The target is a Knr4/Smi1-like domain-containing protein from Myxococcus.

Target sequence: MAKSRKSQTPAVEAFGNTWSDCAPALSGDLQSTESALGMKIPKELAKVFQVCAGGRPARNFYESRAHNIEVSVGYIFPLQKQGRRDDLATTYQRIRKHQPTFPEGLLPFAYDNGHANLLGVKVRTGEVVYWLHDDADEPLRLVASDLQAFLSGLTQSPF

The site spans several strands and their neighbouring loops. In one part, target F61, P158 and F159 offer a nonpolar surface beside the acidic E63 and E70. Elsewhere lie a loop running from N113 to N117 and an acidic stretch containing D134, D135 and D137.

The binder is a 65-residue minibinder that meets this site with helices 2 and 3.

Starting sequence: SEFETLLKKLREMHKNAMTVEDPQAVRAQLRVMSKAIRKNPSLIIKERMILLYIANRTYNKLAAR

Computed backbone of the complex, before any changes:
Amino acid sequence: MAKSRKSQTPAVEAFGNTWSDCAPALSGDLQSTESALGMKIPKELAKVFQVCAGGRPARNFYESRAHNIEVSVGYIFPLQKQGRRDDLATTYQRIRKHQPTFPEGLLPFAYDNGHANLLGVKVRTGEVVYWLHDDADEPLRLVASDLQAFLSGLTQSPF
Amino acid sequence: SEFETLLKKLREMHKNAMTVEDPQAVRAQLRVMSKAIRKNPSLIIKERMILLYIANRTYNKLAAR
């Protein structure tokens, strides 16, 4: 009996977490993505892509009582196509086309677990925000002061 | 319970998503429901996250139409 799990990508231990399905970005992937987005990738986010792009965190839950927000992370965008998942550049082009009010200077880096809302970094401030596809009145929610606070704050899912 | 009522409703909307007559009306309904779920003090975190997951998946099915 042939196993479907043969040649699985090894889990990555990084940022206080275990990441499955990683496809770490190469320097060329970063540069191509920056060109496609018209934005520089902040240094701390580039480190995340180079280590665990495409990755699904084992500790995937973030709660901020101060901001009244709960987020369940799906996966970090890959910077090149990963199976059926579009890369970040392709995804961003689709967002800008279909959601013209998507904020300038917001660099998305992950889908939530529902594959509908996005986590992004405001490139000017370093803040991590959650973009809600279905709340036109208040689509942006502050999640964390910076990427390090976000990553270190991920916990086990409560369910 | 309120959770089970909402869960049943969202599962039904998800099941019917590809056949509803007016997908835009259902998307608007999901938007209202999602906002109410996020603010609902009767729901514990687990319940809220389950409901929002289904709502988001349903919204994506409708948006693909």

All structures and binding effects described here are predicted by computation, and none has been measured in a laboratory. Each candidate is made from, and compared with, the best design so far, called the reference.

## Candidate 1: positions 38 and 49

With R to E at position 38 and M to I at position 49, predicted binding is reduced. In the reference, R38 on helix 2 rests against target L132 and forms a salt bridge with D134, while M49 on helix 3 lies against target F61, E70 and F159. The candidate cannot be placed reliably on the target. Charge repulsion and the shorter reach of isoleucine are both plausible causes, but their effects cannot be separated.

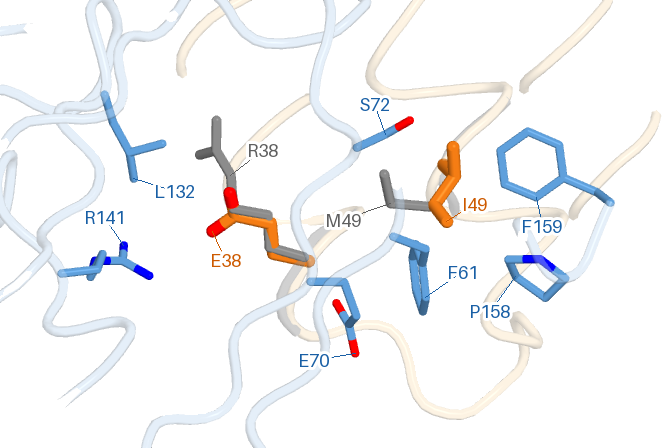
R to E at position 38 and M to I at position 49 are laid onto the reference pose near target F61, E70, L132 and F159, with old side chains gray, new ones orange and target residues blue. These views use one predicted model apiece and draw its polar contacts as dashes; a bond that most other predictions lack is treated as absent in the text.

## Candidate 2: position 57

R to L at position 57 leaves predicted binding essentially unchanged. Either side chain on helix 3 only grazes target G114, so there seems little to lose or gain. The reference keeps R57.

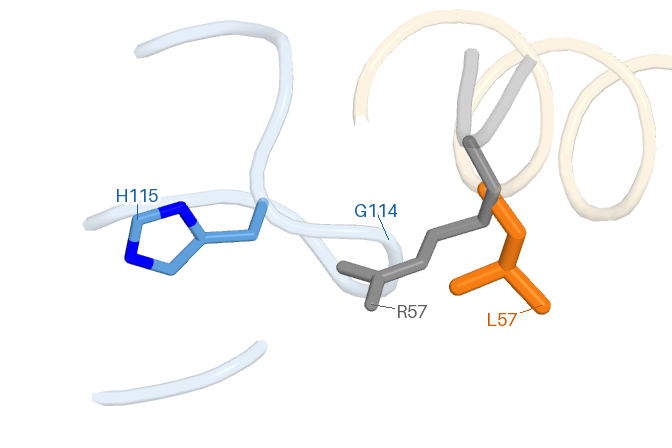
R to L at position 57, beside target G114 and H115.

## Candidate 3: position 46

On mutating K to W at position 46, the modelled interface deteriorates. Binder K46 lies against target F159, as the hydrocarbon stem of a lysine can against an aromatic ring. Tryptophan yields no dependable pose, perhaps because its rigid bulk cannot fit the same space.

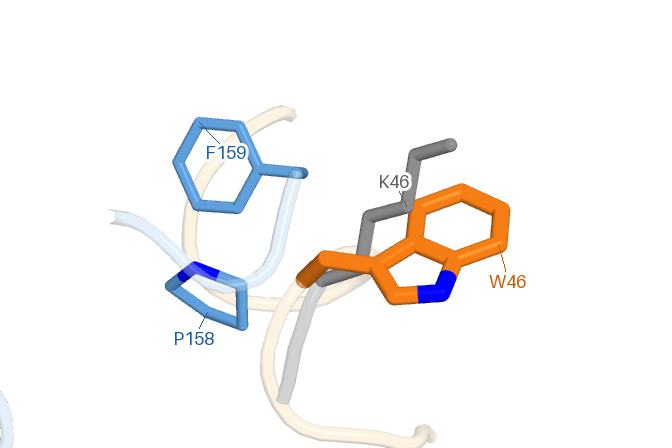
K to W at position 46, overlaid on the reference pose near target P158 and F159.

## Candidate 4: position 45

I to W at position 45 reduces predicted binding. The isoleucine on helix 3 sits against target E63 and E70, whereas the tryptophan variant has no well-defined placement. Room against these strands may be too limited for a large ring.

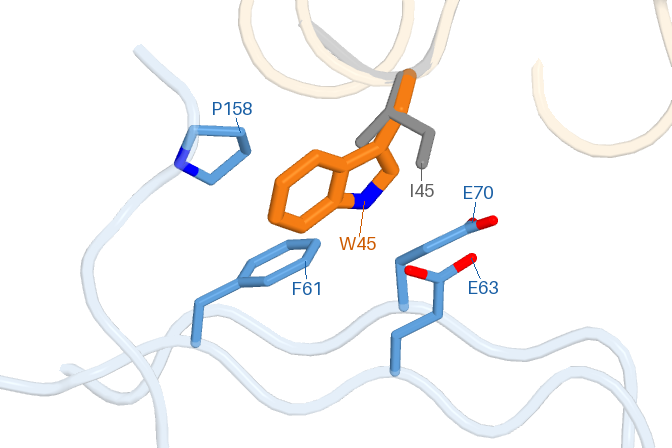
I to W at position 45, overlaid on the reference pose among target F61, E63, E70 and P158.

## Candidate 5: positions 46 and 48

K to L at position 46 is paired with R to T at position 48, and the modelled interface deteriorates. The original residues supply packing against target F159 and a salt bridge to target E70, respectively. Threonine cannot replace that charge pairing, but with the new pose uncertain, either mutation could be responsible.

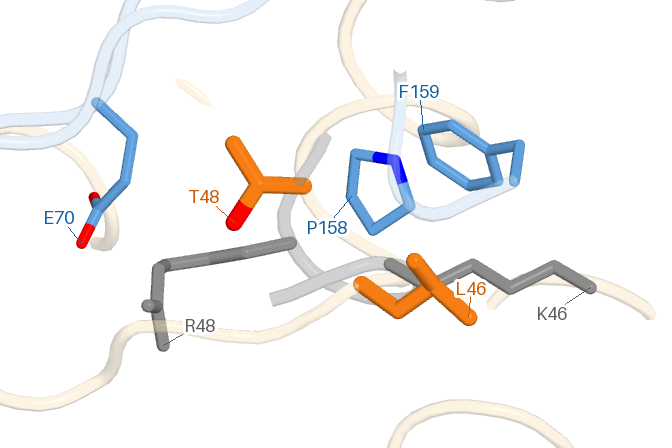
K to L at position 46 and R to T at position 48, with target E70, P158 and F159.

## Candidate 6: position 53

After Y to L at position 53, predicted binding is about the same. The tyrosine on helix 3 covers target N113 and G114, which leucine only brushes. A fairly large nonpolar side chain appears adequate in this setting, though the reference retains Y53.

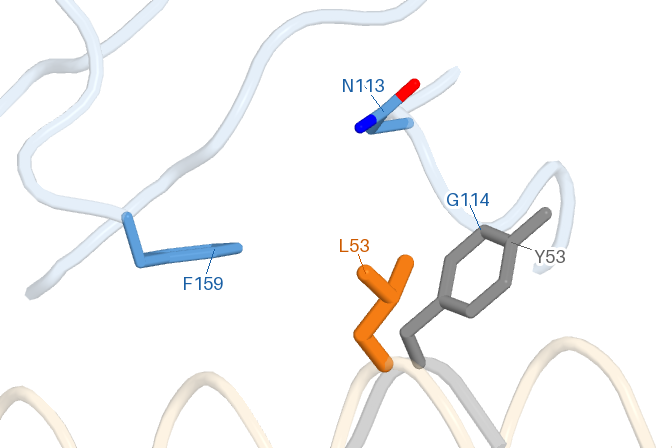
Y to L at position 53, near target N113, G114 and F159.

## Candidate 7: position 48

The mutation R to Q at position 48 reduces predicted binding. Glutamine is polar but lacks the charge behind arginine's salt bridge to target E70, and the binder no longer finds a reliable pose. This single change suggests that the charge pair helps anchor helix 3.

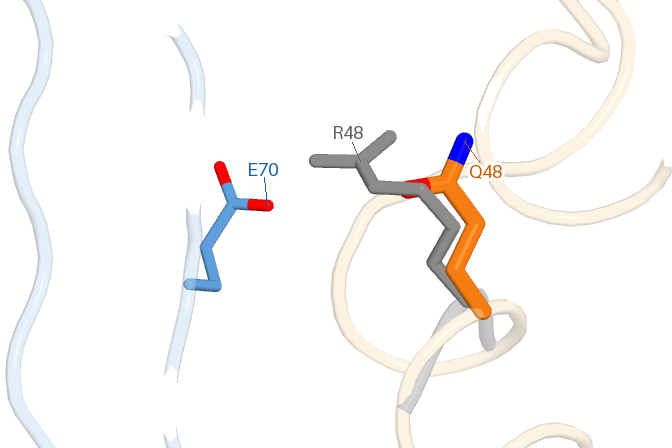
R to Q at position 48, with target E70.

## Candidate 8: positions 45 and 60

With I to V at position 45 and N to V at position 60, the modelled interface improves greatly. Binder I45 lies against target E63 and E70, while the smaller V45 keeps E70 and meets the nonpolar F61 and P158. Further along helix 3, position 60 trades a hydrogen bond to the backbone of target H115 for packing against A116.

Both mutations may provide a better nonpolar fit, although neither is tested alone. Both are carried into the new reference.

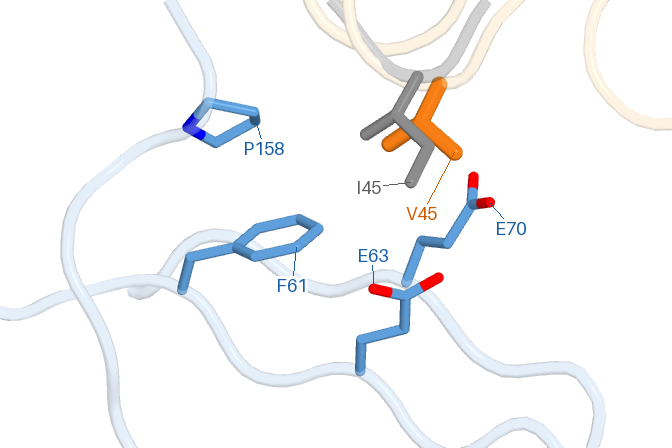
I to V at position 45, among target F61, E63, E70 and P158.

## Candidate 9: position 31

R to A at position 31 improves predicted binding by a large margin. The arginine on helix 2 leans on target D134 without forming a salt bridge, and alanine hardly reaches it. Meanwhile, binder N56 gains a hydrogen bond to the backbone of target N113. Removing a long side chain may let the binder settle more favorably against that loop. A31 joins the reference.

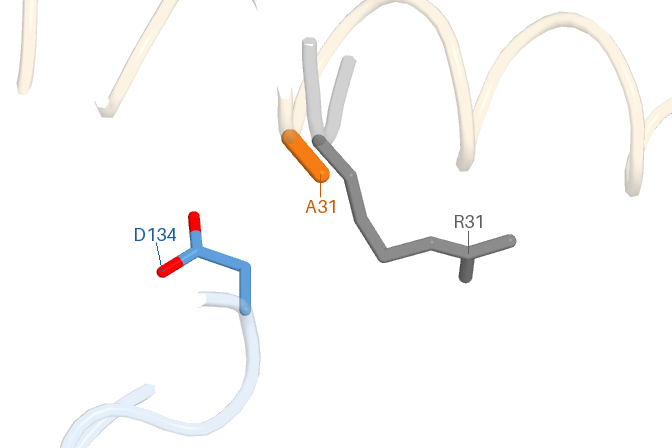
R to A at position 31, beside target D134.

## Candidate 10: positions 46 and 49

When K to Q at position 46 accompanies M to K at position 49, the modelled interface deteriorates sharply. Binder Q46 keeps target F159 but loses P158, and binder V45 also loses P158. Like methionine, K49 meets target F61, P158 and F159, but it gives up E70 and forms a hydrogen bond to S157. Placing a charge in nonpolar surroundings probably costs more than that bond returns, though position 46 may share the blame.

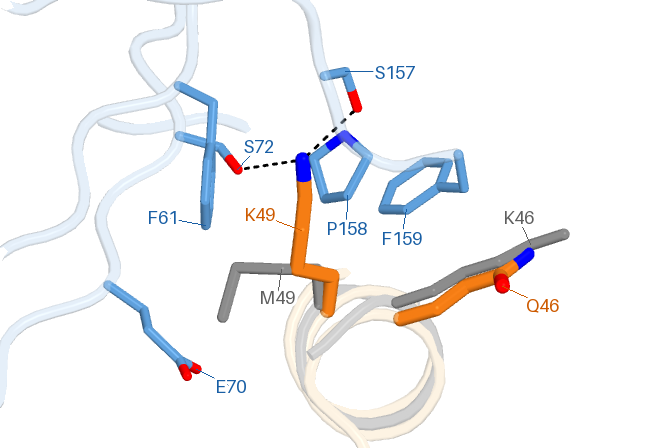
K to Q at position 46 and M to K at position 49, near target F61, E70, S157, P158 and F159.

## Candidate 11: position 27

R to I at position 27 makes no appreciable difference to predicted binding. Neither residue on helix 2 holds a lasting contact with the target. Elsewhere, binder S34 gains a hydrogen bond to target D134, and binder V60 regains its apparently intermittent contact with target A116, without net benefit. R27 stays.

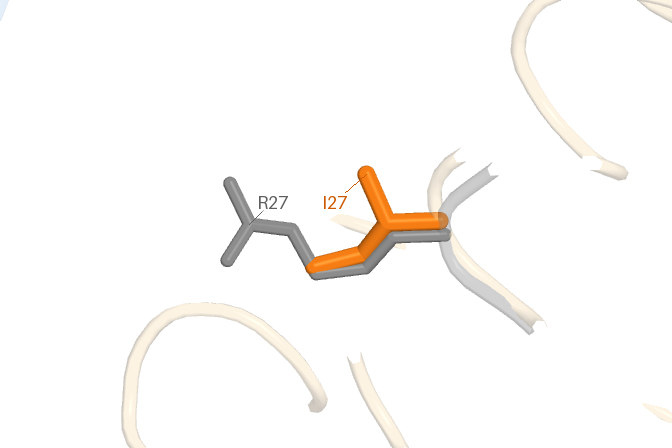
R to I at position 27, with no target residue near enough to be drawn.

## Candidate 12: position 57

Following R to K at position 57, predicted binding is effectively unchanged. In the current reference, arginine rests on target G114 and hydrogen-bonds to its backbone, while lysine makes only glancing contact. That bond therefore seems to contribute little, and the reference stands.

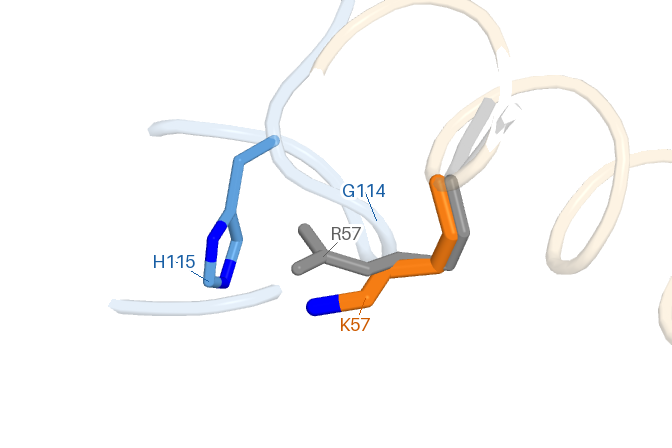
R to K at position 57, beside target G114 and H115.

## Candidate 13: position 53

Y to D at position 53 strongly reduces predicted binding. Aspartate forms a hydrogen bond to target N113 but gives up the tyrosine's packing over N113 and G114. Other losses appear along helix 3: binder K46 leaves target P158, and binder N56 and R57 lose their bonds to the loop backbone. A short, charged side chain seems unable to keep the helix seated here.

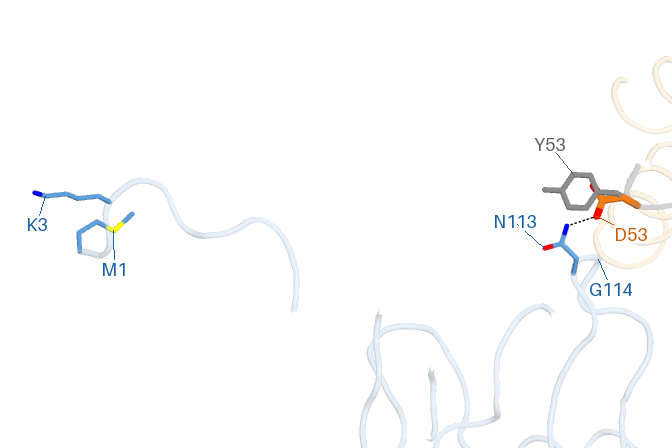
Y to D at position 53, with target residues including N113 and G114.

## Candidate 14: position 50

With I to E at position 50, predicted binding is improved. Both side chains lie against target F159, and the neighbouring binder M49 now also reaches target V71. Glutamate may preserve the packing through its methylene groups while turning its charge toward water, though the contacts do not establish this. E50 is carried forward.

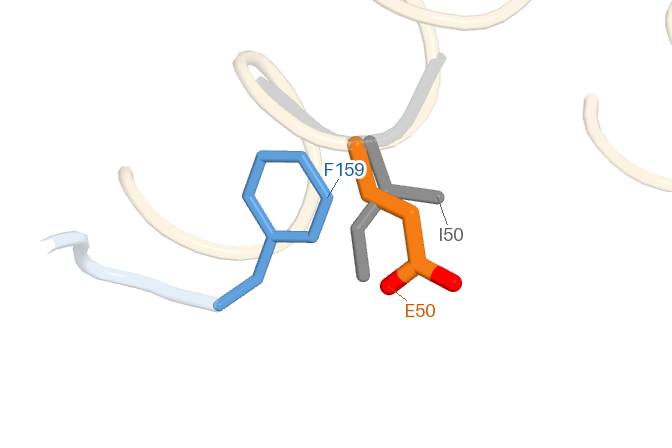
I to E at position 50, beside target F159.

## Candidate 15: positions 45 and 50

Together, V to K at position 45 and E to M at position 50 leave predicted binding about level. Binder K45 retains target F61 and P158 and exchanges packing on E70 for a salt bridge with E63. Binder M50, like glutamate, rests on target F159. Both mutations may be tolerated, or their effects may cancel, and neither is kept.

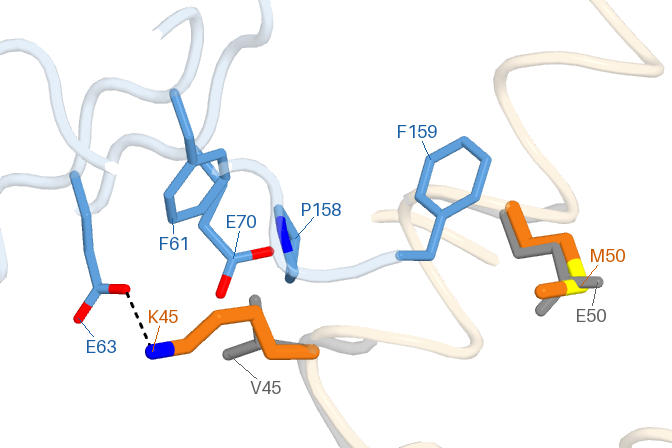
V to K at position 45 and E to M at position 50, with target F61, E63, E70, P158 and F159.

## Candidate 16: position 56

N to Y at position 56 has little effect on predicted binding. Asparagine hydrogen-bonds to target D112 and the backbone of N113. Tyrosine loses these bonds, keeps the packing against G114 and A116, and adds H133.

Binder S34 and R57 gain hydrogen bonds to target D134 and H115, respectively, while binder R38 comes close to the like charge of target R141. Gains and losses appear to balance, and N56 remains.

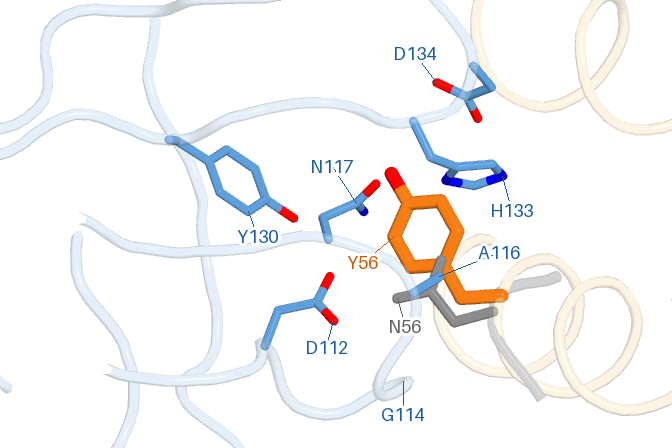
N to Y at position 56, near target D112, G114, A116 and H133.

## Candidate 17: position 57

R to L at position 57, now made in the current reference, leaves predicted binding much as it is. Leucine only skims target G114, giving up arginine's packing and its hydrogen bond to the backbone. As with lysine, these contacts seem dispensable. The reference does not change.

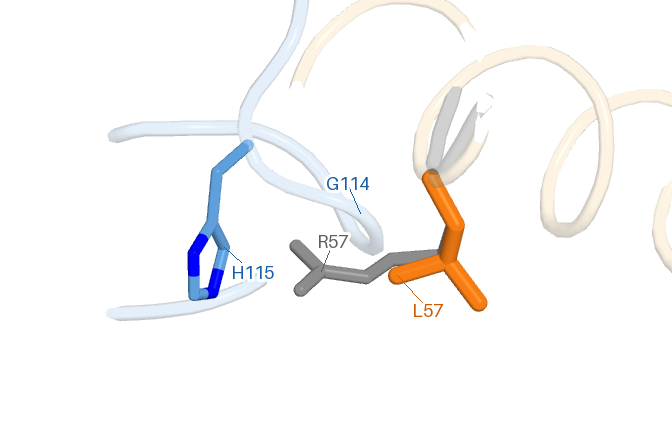
R to L at position 57, with target G114 and H115.

## Candidate 18: position 59

On changing Y to S at position 59, the modelled interface deteriorates. The tyrosine, late in helix 3, lies against target A116 and H133, whereas serine offers a hydrogen bond to H133. Binder V60 picks up target A116, but binder K35 loses its packing on target D135 and binder R57 its bond to target G114. A small polar group seems a poor substitute for the ring's broad surface.

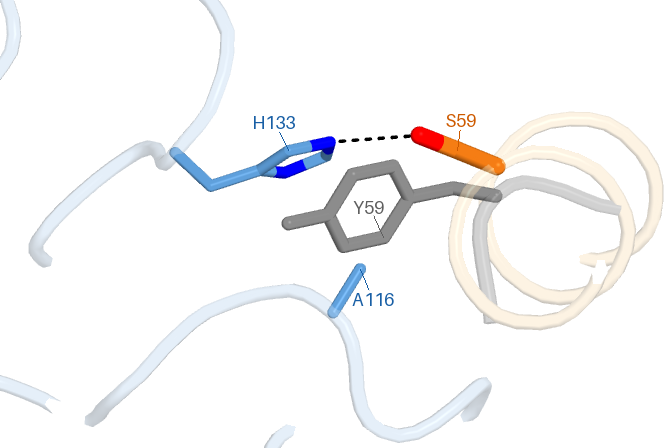
Y to S at position 59, beside target A116 and H133.

## Candidate 19: position 53

With Y to S at position 53, predicted binding is greatly reduced. The reference tyrosine spans target N113, G114 and F159, while serine scarcely reaches N113. Binder M49 also loses target V71, and binder R57 loses its hold on target G114. Since neutral serine and charged aspartate both fare badly, while leucine is tolerated in the starting design, lost nonpolar bulk is the likeliest common cause.

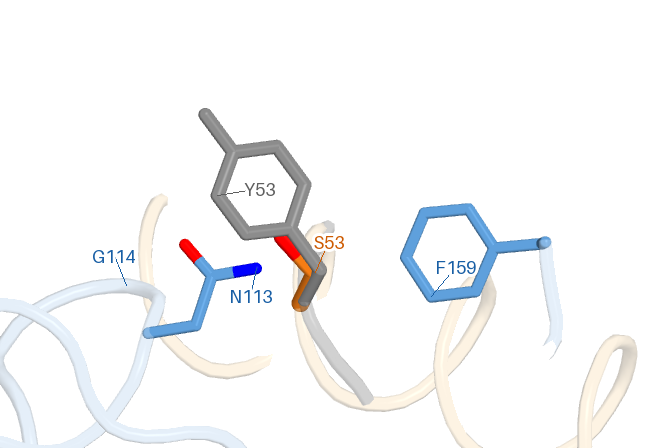
Y to S at position 53, near target N113, G114 and F159.

## The resulting design

Candidate 14 is the best overall, with predicted binding greatly improved over the start. It carries R to A at position 31, I to V at position 45, I to E at position 50 and N to V at position 60.

Final sequence: SEFETLLKKLREMHKNAMTVEDPQAVRAQLAVMSKAIRKNPSLIVKERMELLYIANRTYVKLAAR

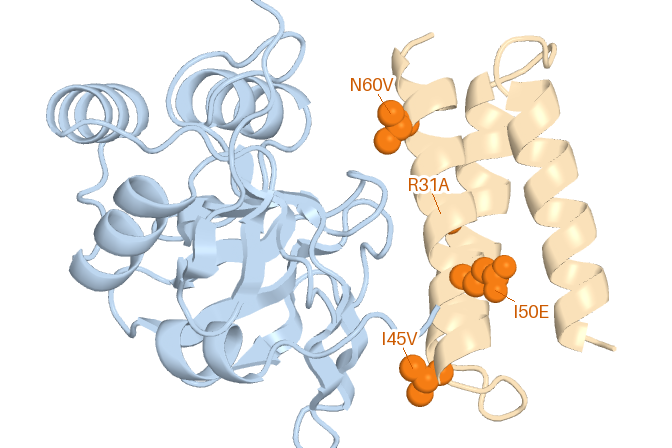
The whole final complex, with the target pale blue, the binder pale orange and the side chains that differ from the start shown as orange spheres.

## What the target asks of a binder

The predictions favor a helix that lays nonpolar surface across target F61, P158 and F159. Binder V45 and M49 provide it, flanked by K46 and E50, whose flexible side chains can pack despite their charged tips. Along the target's loops, the models prefer substantial side chains at binder positions 53 and 59, with tyrosine serving at both. Position 56 accepts either asparagine's hydrogen bonds or tyrosine's packing, and positions 27 and 57 tolerate the replacements tried.

Around this core, the favored design sets positive charges against the target's acids: binder R48 with E70, R38 with D134, and K35 with D135 and D137. Of these, only R48 is tested by a single mutation. An acidic neighbour does not always call for a basic residue, since alanine is strongly preferred to arginine at position 31.

The predictions argue against tryptophan at position 45 or 46, loss of the positive charge at 48, and small polar residues at 53 or 59. Less firmly, because the evidence comes from paired mutations, they favor valine at 45 and 60 and discourage an acid at 38 or the replacement of methionine at 49.